# Fitting a helical minibinder to a LuxR family regulator

A methionine projects from a helix of the target, a LuxR family transcriptional regulator from Cohnella, and two helices of an 85-residue minibinder meet over it. Around it lies a largely nonpolar surface with charged residues at its edges.

Target sequence: MTKVVREGIAMEKWITDLFEKFGLTNRELEVATLIIVKGYSNKELAEILHISEKTVKNHVANFFAKMNIGNIRQLMALCMASLASDASRRSA

Starting binder sequence: MSEREKKIKKLEKKLAYQKAQLEKQKSKILPSDVKKLKVLLEMFKREIEKLKTEPDPEKVAKEIETLFKQLERLQKIMIEAMKKQ

Backbone model:
């Protein structure tokens, strides 16, 4: 089960690096990665991870708070900022 | 067609243009950046699709404006990723 989830999210280094500095738990990292890569709903995440939708919502709220964001569009902005920063550094 | 539907269609057109540009220009971009750009483009696609079923018209208008700004930013990031020293 864990192997299948990790294969489905294809552990991209930039996603791992982005989240590691915010101190996400392993479960929060799983939830955040699946949202970014697969776009799963809370219901789909609950089914895949074998937890309640309420627990999924709690994980989302917790990692949003750790990252100091309030919605998916702010998460997208963080992902874009990470990419922009990486591209700028390499061109130097 | 409603004003909301027109604006959502404009978002979809802009997204499709950027997806086409990525495929056309991907040989000028590091493979790792191509992967990141593809993930971001799919996130945009999903957020635009959500607007089609959102019942609150004020929320839709706000989200449309945000997504236009973010797509413009993504285009600039893609151009920057094509630069080489």
């Amino acid at each position: 089960m864990t192997k299948v989830v990790r294969e489905g999210i294809a552990m991209e280094k930039w996603i791992t690096d982005l989240f590691e500095k915010f101190g996400l738990t392993n479960r929060e990292l799983e939830v955040a990665t699946l949202i970014i890569v697969k776009g799963y709903s809370n219901k789909e995440l609950a089914e895949i991870l074998h937890i309640s939708e309420k627990t999924v919502k709690n994980h989302v709220a917790n990692f949003f708070a750790k990252m100091n964001i309030g919605n998916i569009r702010q998460l997208m902005a963080l992902c874009m900022a990470s990419l922009a920063s990486d591209a700028s550094r390499r061109s130097a | 067609m409603s004003e909301r539907e027109k604006k959502i269609k404009k978002l979809e057109k802009k997204l499709a243009y950027q997806k086409a540009q990525l495929e056309k220009q991907k040989s000028k971009i590091l493979p790792s950046d191509v992967k990141k750009l593809k993930v971001l483009l799919e996130m945009f696609k999903r957020e635009i699709e959500k607007l089609k079923t959102e019942p609150d018209p004020e929320k839709v208008a706000k989200e449309i404006e945000t997504l236009f700004k973010q797509l413009e930013r993504l285009q600039k990031i893609m151009i920057e990723a094509m630069k080489k020293q």

All structures and outcomes here are computed, so each change in binding is a prediction rather than a measurement.

The methionine is target M80. Binder helix 2 approaches it with L40 and F44, and helix 3 with Q70, R73, L74 and I77. Salt bridges join binder E47 and E63 to target R73, binder D33 to target R90, and binder K36 to target D86. Below, target residues are always labelled as such, and all others belong to the binder. Each mutant is built on and compared with the current lead, initially the starting design.

## 1. M43N/L67W/Q70F/I77Y

M43N/L67W/Q70F/I77Y is predicted to strongly disfavor complex formation. In the lead, M43 on helix 2 rests against target I36 and M76. On helix 3, L67 grazes the target, Q70 hydrogen-bonds to the backbone of target R73, and I77 covers target M80, L83 and A84. The mutant cannot be placed reliably. A polar amide on a nonpolar patch and crowding by three aromatic side chains are both plausible causes.

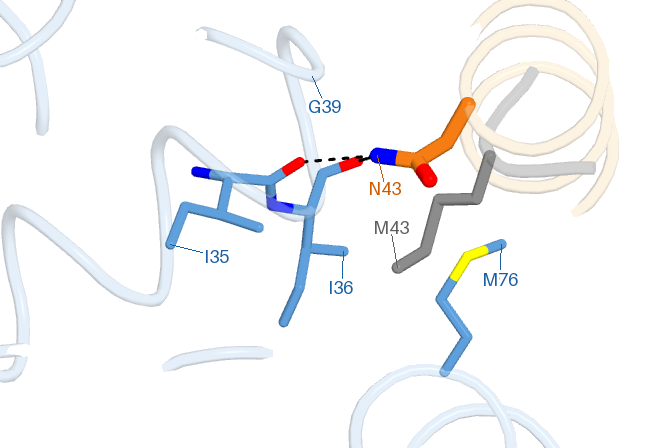
M43N beside target I35, I36, G39 and M76, with the old side chain gray, the new one orange and target residues blue. These views use one predicted model apiece and draw its polar contacts as dashes; the text counts only contacts that most of the models share.

## 2. K35M/K36L

The K35M/K36L mutant is expected to bind far less avidly than the current lead. On helix 2, K35 only brushes target E12, whereas K36 lies against target W14 and L83 and pairs with target D86. Both substitutions remove a positive charge, but no dependable arrangement of the complex emerges, and the cause of the loss remains open.

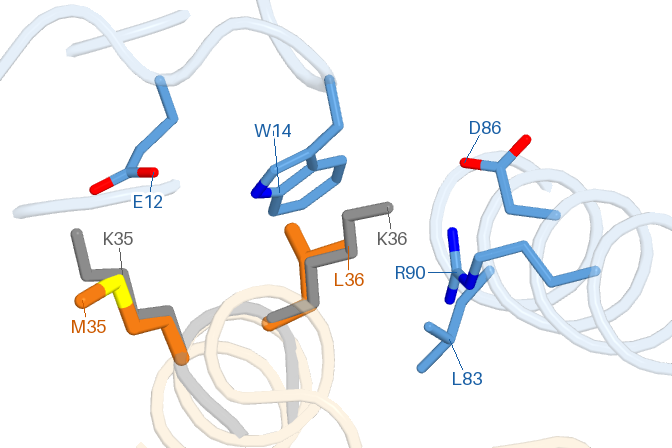
K35M/K36L laid onto the earlier design's pose, near target E12, W14, L83, D86 and R90.

## 3. V39L/A81H

The sequence containing V39L/A81H binds with about the same predicted tightness, and the lead is retained. L39 keeps target I36 and trades target W14 for V37. On helix 3, H81 reaches target L83 and A87 and hydrogen-bonds to the backbone of the former. Meanwhile L40 loses target C79, so gains and losses may cancel.

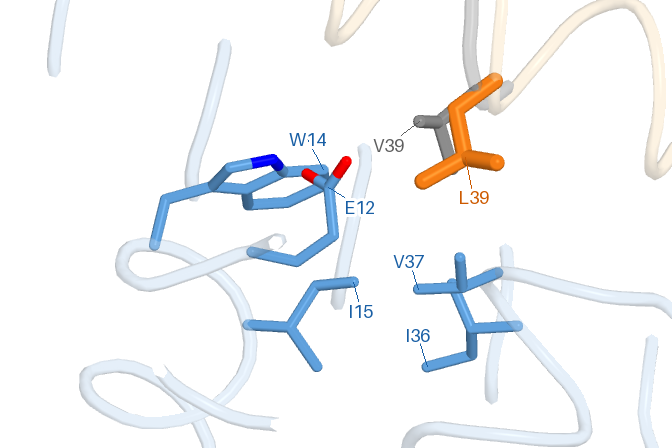
V39L among target E12, W14, I15, I36 and V37.

## 4. K36H/E47V

The expectation is that K36H/E47V greatly weakens binding. H36 still meets target W14 and L83 and adds a hydrogen bond to the backbone of target C79, but the salt bridge to target D86 disappears. Farther along helix 2, V47 keeps only target M76, giving up target I72 and the salt bridge with target R73. Losing that acidic partner for the arginine may be costly, although neither substitution is tested alone.

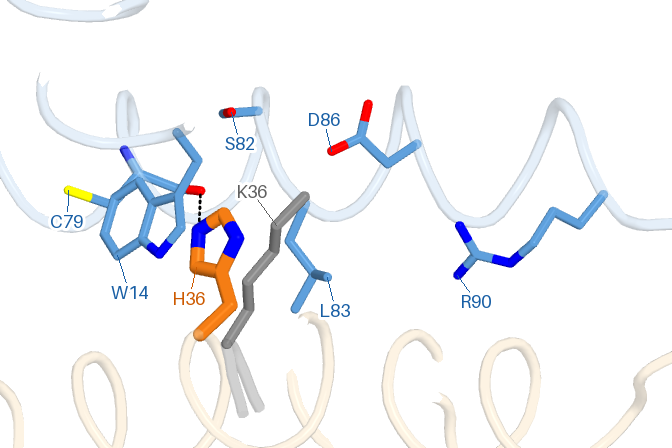
K36H with target W14, C79, S82, L83 and D86.

## 5. F44M/L67I

F44M/L67I is predicted to disfavor complex formation. M44 touches target M76 and M80, just as the phenylalanine does, while I67 loses the leucine's faint contact with target R73 and M76. These small differences explain little. A flexible methionine may simply fill the space less well than a broad, rigid ring.

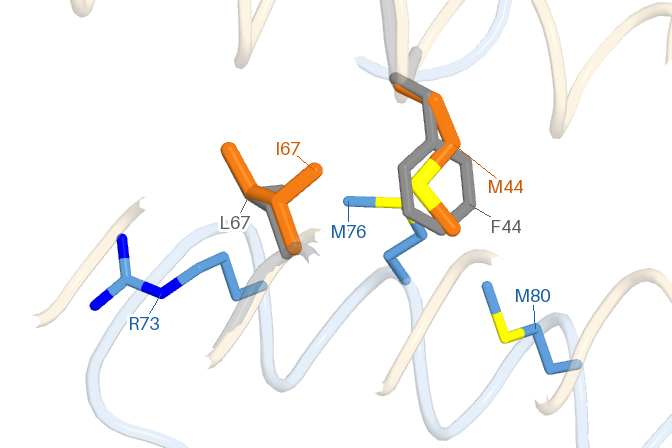
F44M/L67I opposite target R73, M76 and M80.

## 6. V39W/A81I

The V39W/A81I mutant is modelled as binding much less avidly than the current lead. W39 retains target W14 and I36 and extends to target V37, L75, M76 and C79, while I81 only skims the surface. Elsewhere, F44 loses its packing against target M80, E47 against target M76, and E63 against target R73. The bulky indole may win its own contacts at the expense of the overall fit.

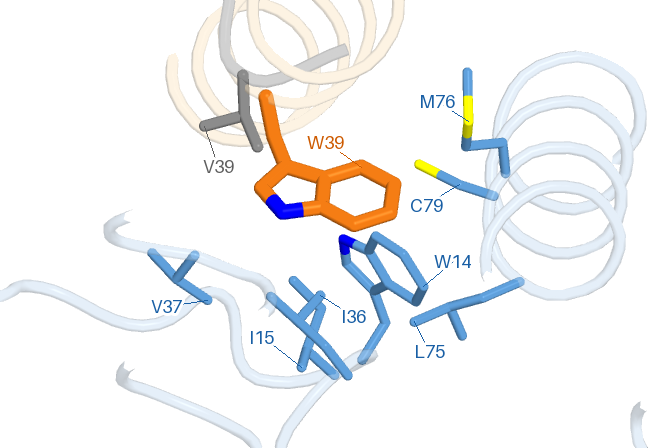
V39W amid target W14, I36, V37, L75, M76 and C79.

## 7. Q70L/K84A

The sequence containing Q70L/K84A is predicted to bind more tightly and becomes the current lead. L70 gives up the glutamine's backbone hydrogen bond but lies against target R73, A77 and M80, a largely nonpolar surface that suits leucine. Near the end of helix 3, K84 has no lasting contact, whereas A84 lightly touches target A87, R90 and S91. L40 loses target C79. Better packing at position 70 is a reasonable explanation, though removing a positive charge near target R90 could also contribute.

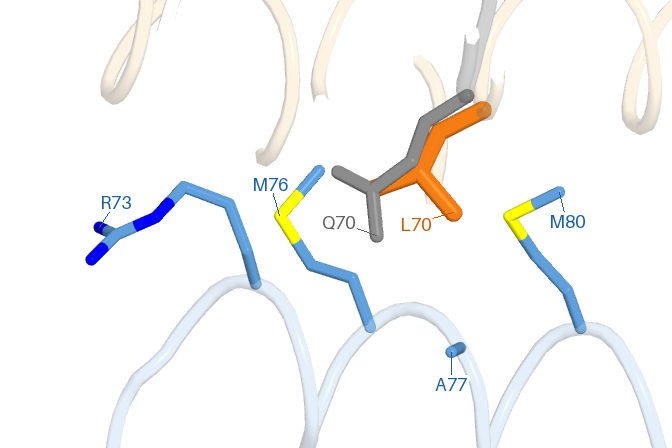
Q70L against target R73, M76, A77 and M80.

## 8. R46F/E47K

R46F/E47K is expected to weaken binding severely. In the lead, R46 on helix 2 hydrogen-bonds to the backbone of target I35 and I36, and E47 pairs with target R73. A phenyl ring cannot make those bonds, and lysine would face the arginine with a like charge. Either could be damaging, but the mutant yields no trustworthy complex to inspect.

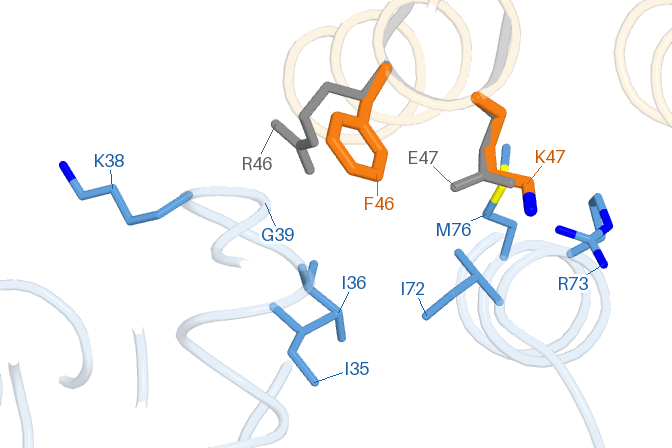
R46F/E47K laid onto the earlier design's pose, near target I35, I36, G39, I72 and R73.

## 9. E63D/I77V

In the prediction, E63D/I77V leaves complex formation essentially unaffected, so the lead stands. Both helix 3 side chains shrink by one carbon while keeping their character. D63 preserves the salt bridge to target R73, and V77 holds target M80 and L83 while releasing target A84. Modest shortening seems tolerable when the main partners remain within reach.

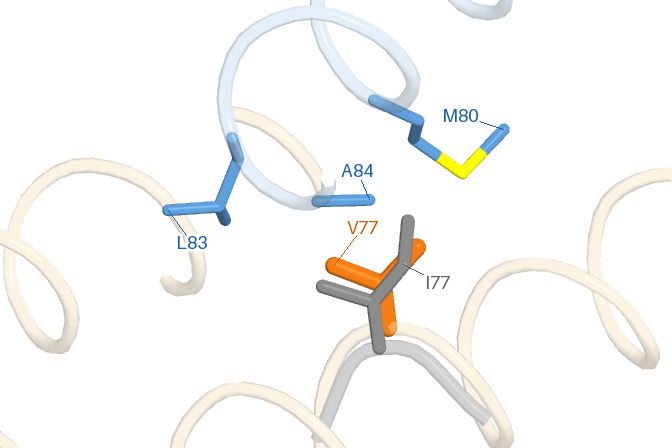
I77V beside target M80, L83 and A84.

## 10. E63N

The E63N mutant is expected to bind about as well as the current lead and is not carried forward. Asparagine stays against target R73 and replaces the salt bridge with a hydrogen bond. This single substitution suggests that position 63 does not need a negative charge, perhaps because E47 already offers one to the same arginine.

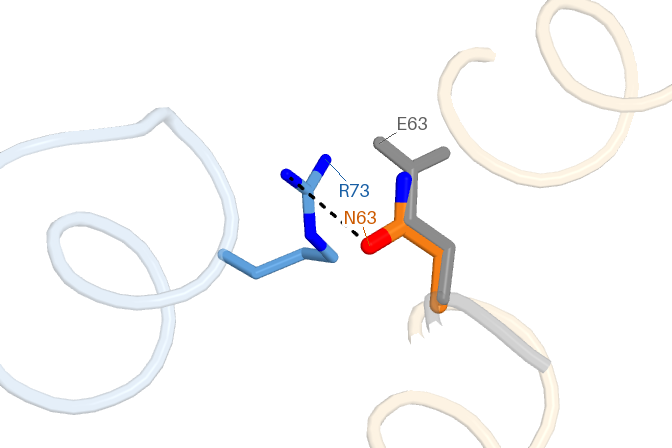
E63N next to target R73.

## 11. L30R

The sequence containing L30R binds with roughly unchanged computed tightness, leaving the lead in place. In the loop before helix 2, arginine leans on target R90 as leucine does, but brings two positive charges together. Exposure to water at this edge of the interface may soften the repulsion.

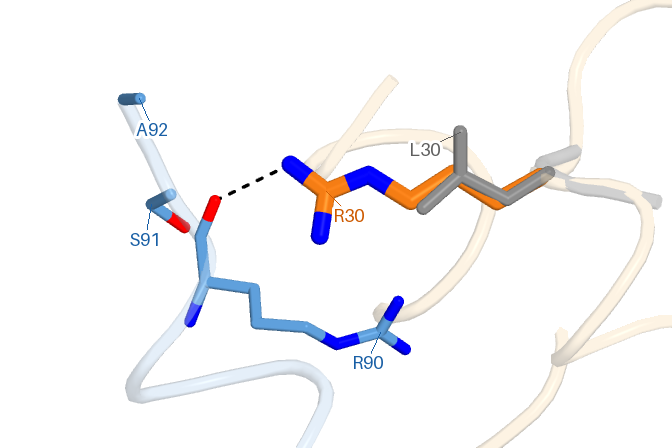
L30R near target R90, S91 and A92.

## 12. R73V/I77F

The prediction is that R73V/I77F sharply weakens binding. On helix 3, V73 settles against target M80, which the lead's arginine only grazes. F77 keeps target L83 and A84 but loses target M80, and L40 replaces D33 as a contact for target L83. An aromatic residue at position 77 also accompanies the large loss in mutant 1, suggesting limited room, although neither case isolates it.

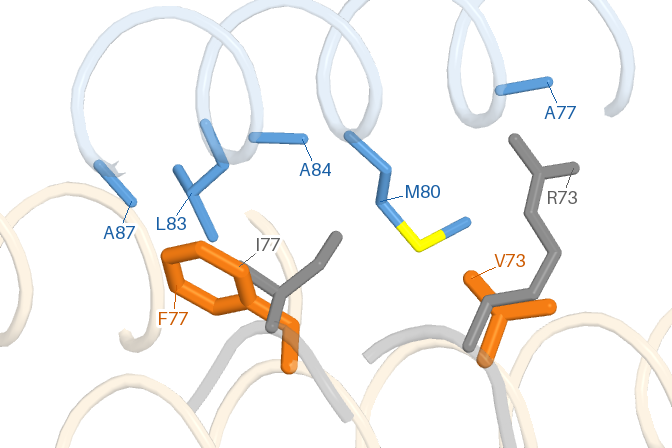
R73V/I77F facing target A77, M80, L83, A84 and A87.

## 13. K35Q

K35Q is predicted to have little effect on complex formation and is not retained. Lysine makes only glancing contact with target M11 and E12, and glutamine with target E12 alone. A side chain so peripheral probably contributes little in either form.

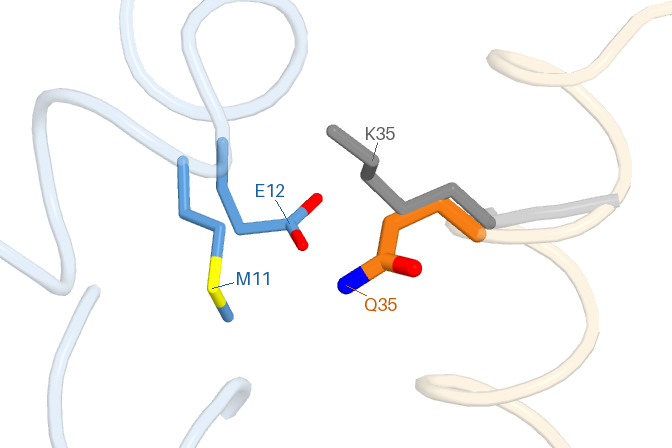
K35Q alongside target M11 and E12.

## 14. D33E/L40K/K50L/A84G

The D33E/L40K/K50L/A84G mutant is expected to bind far less avidly than the current lead. Beforehand, D33 touches target L83 and pairs with target R90, L40 sits on target M80, and K50 and A84 scarcely reach the target. Placing a lysine charge in the nonpolar center is the most obvious suspect. With four substitutions and no reliable bound structure, this remains an inference.

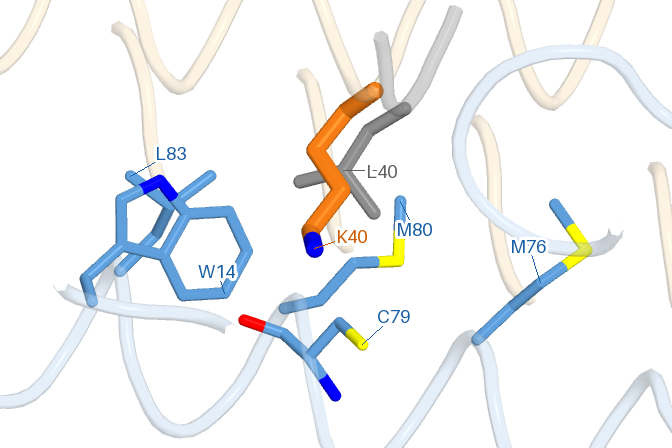
L40K with target W14, M76, C79, M80 and L83.

## 15. Y17K/K35E/K36V/I77V

The sequence containing Y17K/K35E/K36V/I77V is modelled as binding about as tightly as the lead, which is kept. Position 17 on helix 1 has no steady contact in either form, and E35 remains marginal. V36 preserves packing with target W14 and L83 without the salt bridge to target D86. V77 touches target L83 and A84 but loses target M80. The charge at position 36 thus appears dispensable here, so its removal is an incomplete explanation for mutants 2 and 4.

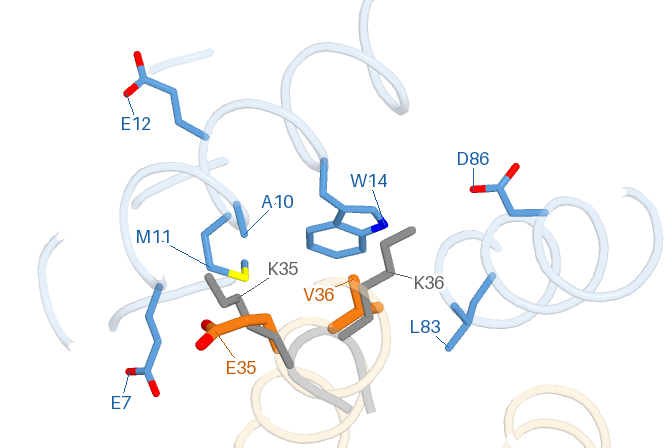
K35E/K36V near target A10, M11, E12, W14, L83 and D86.

## 16. L30R/K36V/I77V/Q85N

L30R/K36V/I77V/Q85N is expected to strengthen binding, and all four substitutions pass into the current lead. R30 stays against target R90, V36 keeps target W14 and L83 while dropping the salt bridge, and V77 holds target M80 and L83. Terminal residue 85 remains unengaged. Elsewhere, L40 gains target M76, A84 settles onto target A87, and F44 leaves target M80. The first three substitutions have each appeared in neutral mutants, so the gain may reflect a joint adjustment of fit.

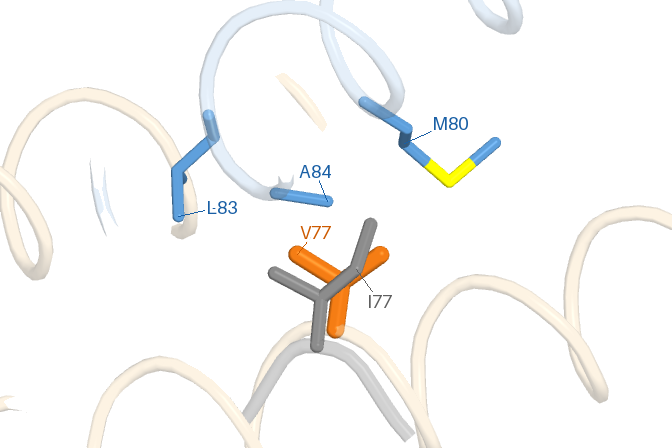
I77V opposite target M80, L83 and A84.

## 17. V39S

V39S is predicted to favor complex formation and joins the current lead. Valine rests on target W14 and I36, whereas serine hydrogen-bonds to the backbone of target I36, V37, K38 and G39, where a helix runs into a loop. Helix ends expose carbonyl groups, which may explain why a small hydroxyl side chain suits this spot.

The effects spread beyond position 39. R46 lets go of the backbone of target I35 and I36, R30 gains salt bridges with target E12 and D86, and S32 hydrogen-bonds to target E12. The improvement belongs to V39S, but may arise partly through these rearrangements.

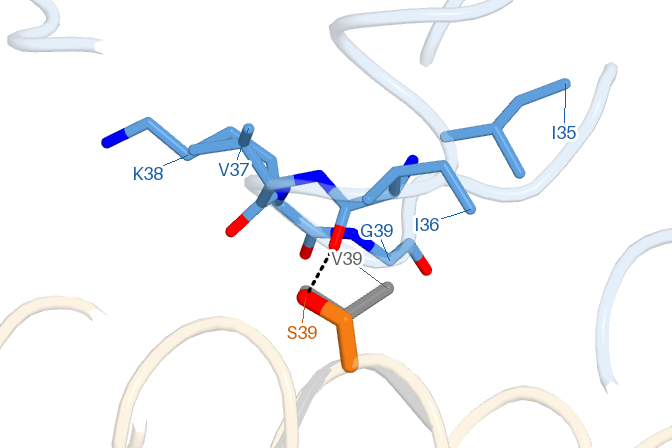
V39S with the old binder laid onto the new pose, beside target I35, I36, V37, K38 and G39.

## 18. F44L/E63A/L70F/A84V

The F44L/E63A/L70F/A84V mutant is predicted to bind less avidly than the current lead. L44 and V84 keep their predecessors' partners, but A63 no longer reaches target R73, and F70 exchanges that arginine for target M76. S39 also shifts its hydrogen bonds, losing target V37 and K38 and gaining target I35. Reduced contact with target R73 may matter, since alanine, unlike aspartate or asparagine at position 63, offers it no polar group.

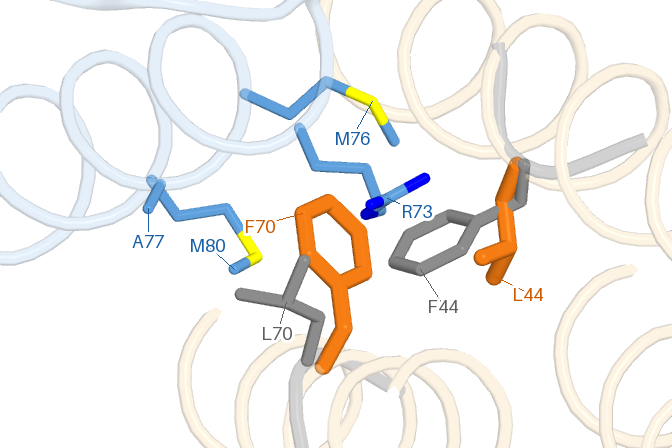
F44L/L70F against target R73, M76, A77 and M80.

## 19. R30Y/E42L

The expectation is that R30Y/E42L greatly weakens binding. Y30 still touches target R90 but forfeits the salt bridges to target E12 and D86. On helix 2, position 42 moves from brushing target G39 to brushing target V37 and K38, and S39 loses its hydrogen bonds to those two residues. M43 also loses target I35. Either the missing charge pairs or the disturbance around S39 could account for the decline.

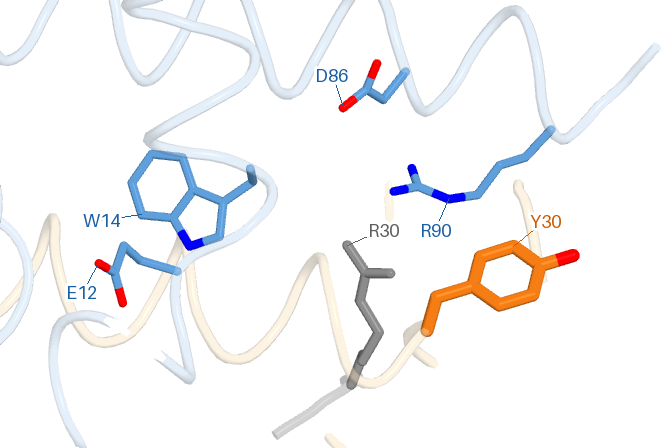
R30Y among target E12, W14, D86 and R90.

## The final design

The best design overall is mutant 17, which carries L30R/K36V/V39S/Q70L/I77V/K84A/Q85N. It is predicted to bind far better than the starting design, and its interface is modelled with confidence.

Final binder sequence: MSEREKKIKKLEKKLAYQKAQLEKQKSKIRPSDVKVLKSLLEMFKREIEKLKTEPDPEKVAKEIETLFKLLERLQKVMIEAMKAN

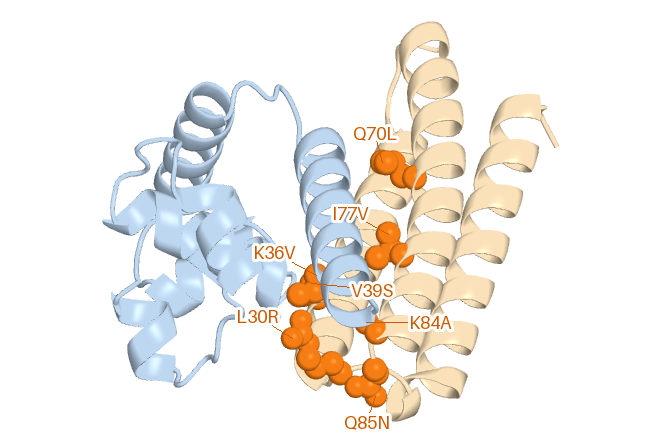
The whole final complex, with the target pale blue, the binder pale orange and side chains that differ from the start as orange spheres.

## What this target wants from a binder

The predictions favor a nonpolar center fitted to target M76, M80 and L83. Binder L37, L40, M43, F44, L70, L74 and V77 supply it, and V36 extends it to target W14. Moderate aliphatic side chains appear to suit helix 3, with leucine at position 70 and valine or isoleucine at 77.

Around this center, they favor specific polar partners. Target R73 is met by an acid at position 47 and an acid or amide at 63. The backbone from target I36 to Y40 is met by serine at 39 and arginine at 46. At the other edge, D33 pairs with target R90 and, once S39 is present, R30 pairs with target E12 and D86.

The predictions argue against aromatic residues at positions 39, 70 and 77, polar or charged residues at 40 and 43, and replacing F44, R46, E47 or the salt-bridged R30. These cautions all come from mutants with several substitutions, so they are less certain than the predicted benefit of serine at 39, which is tested alone.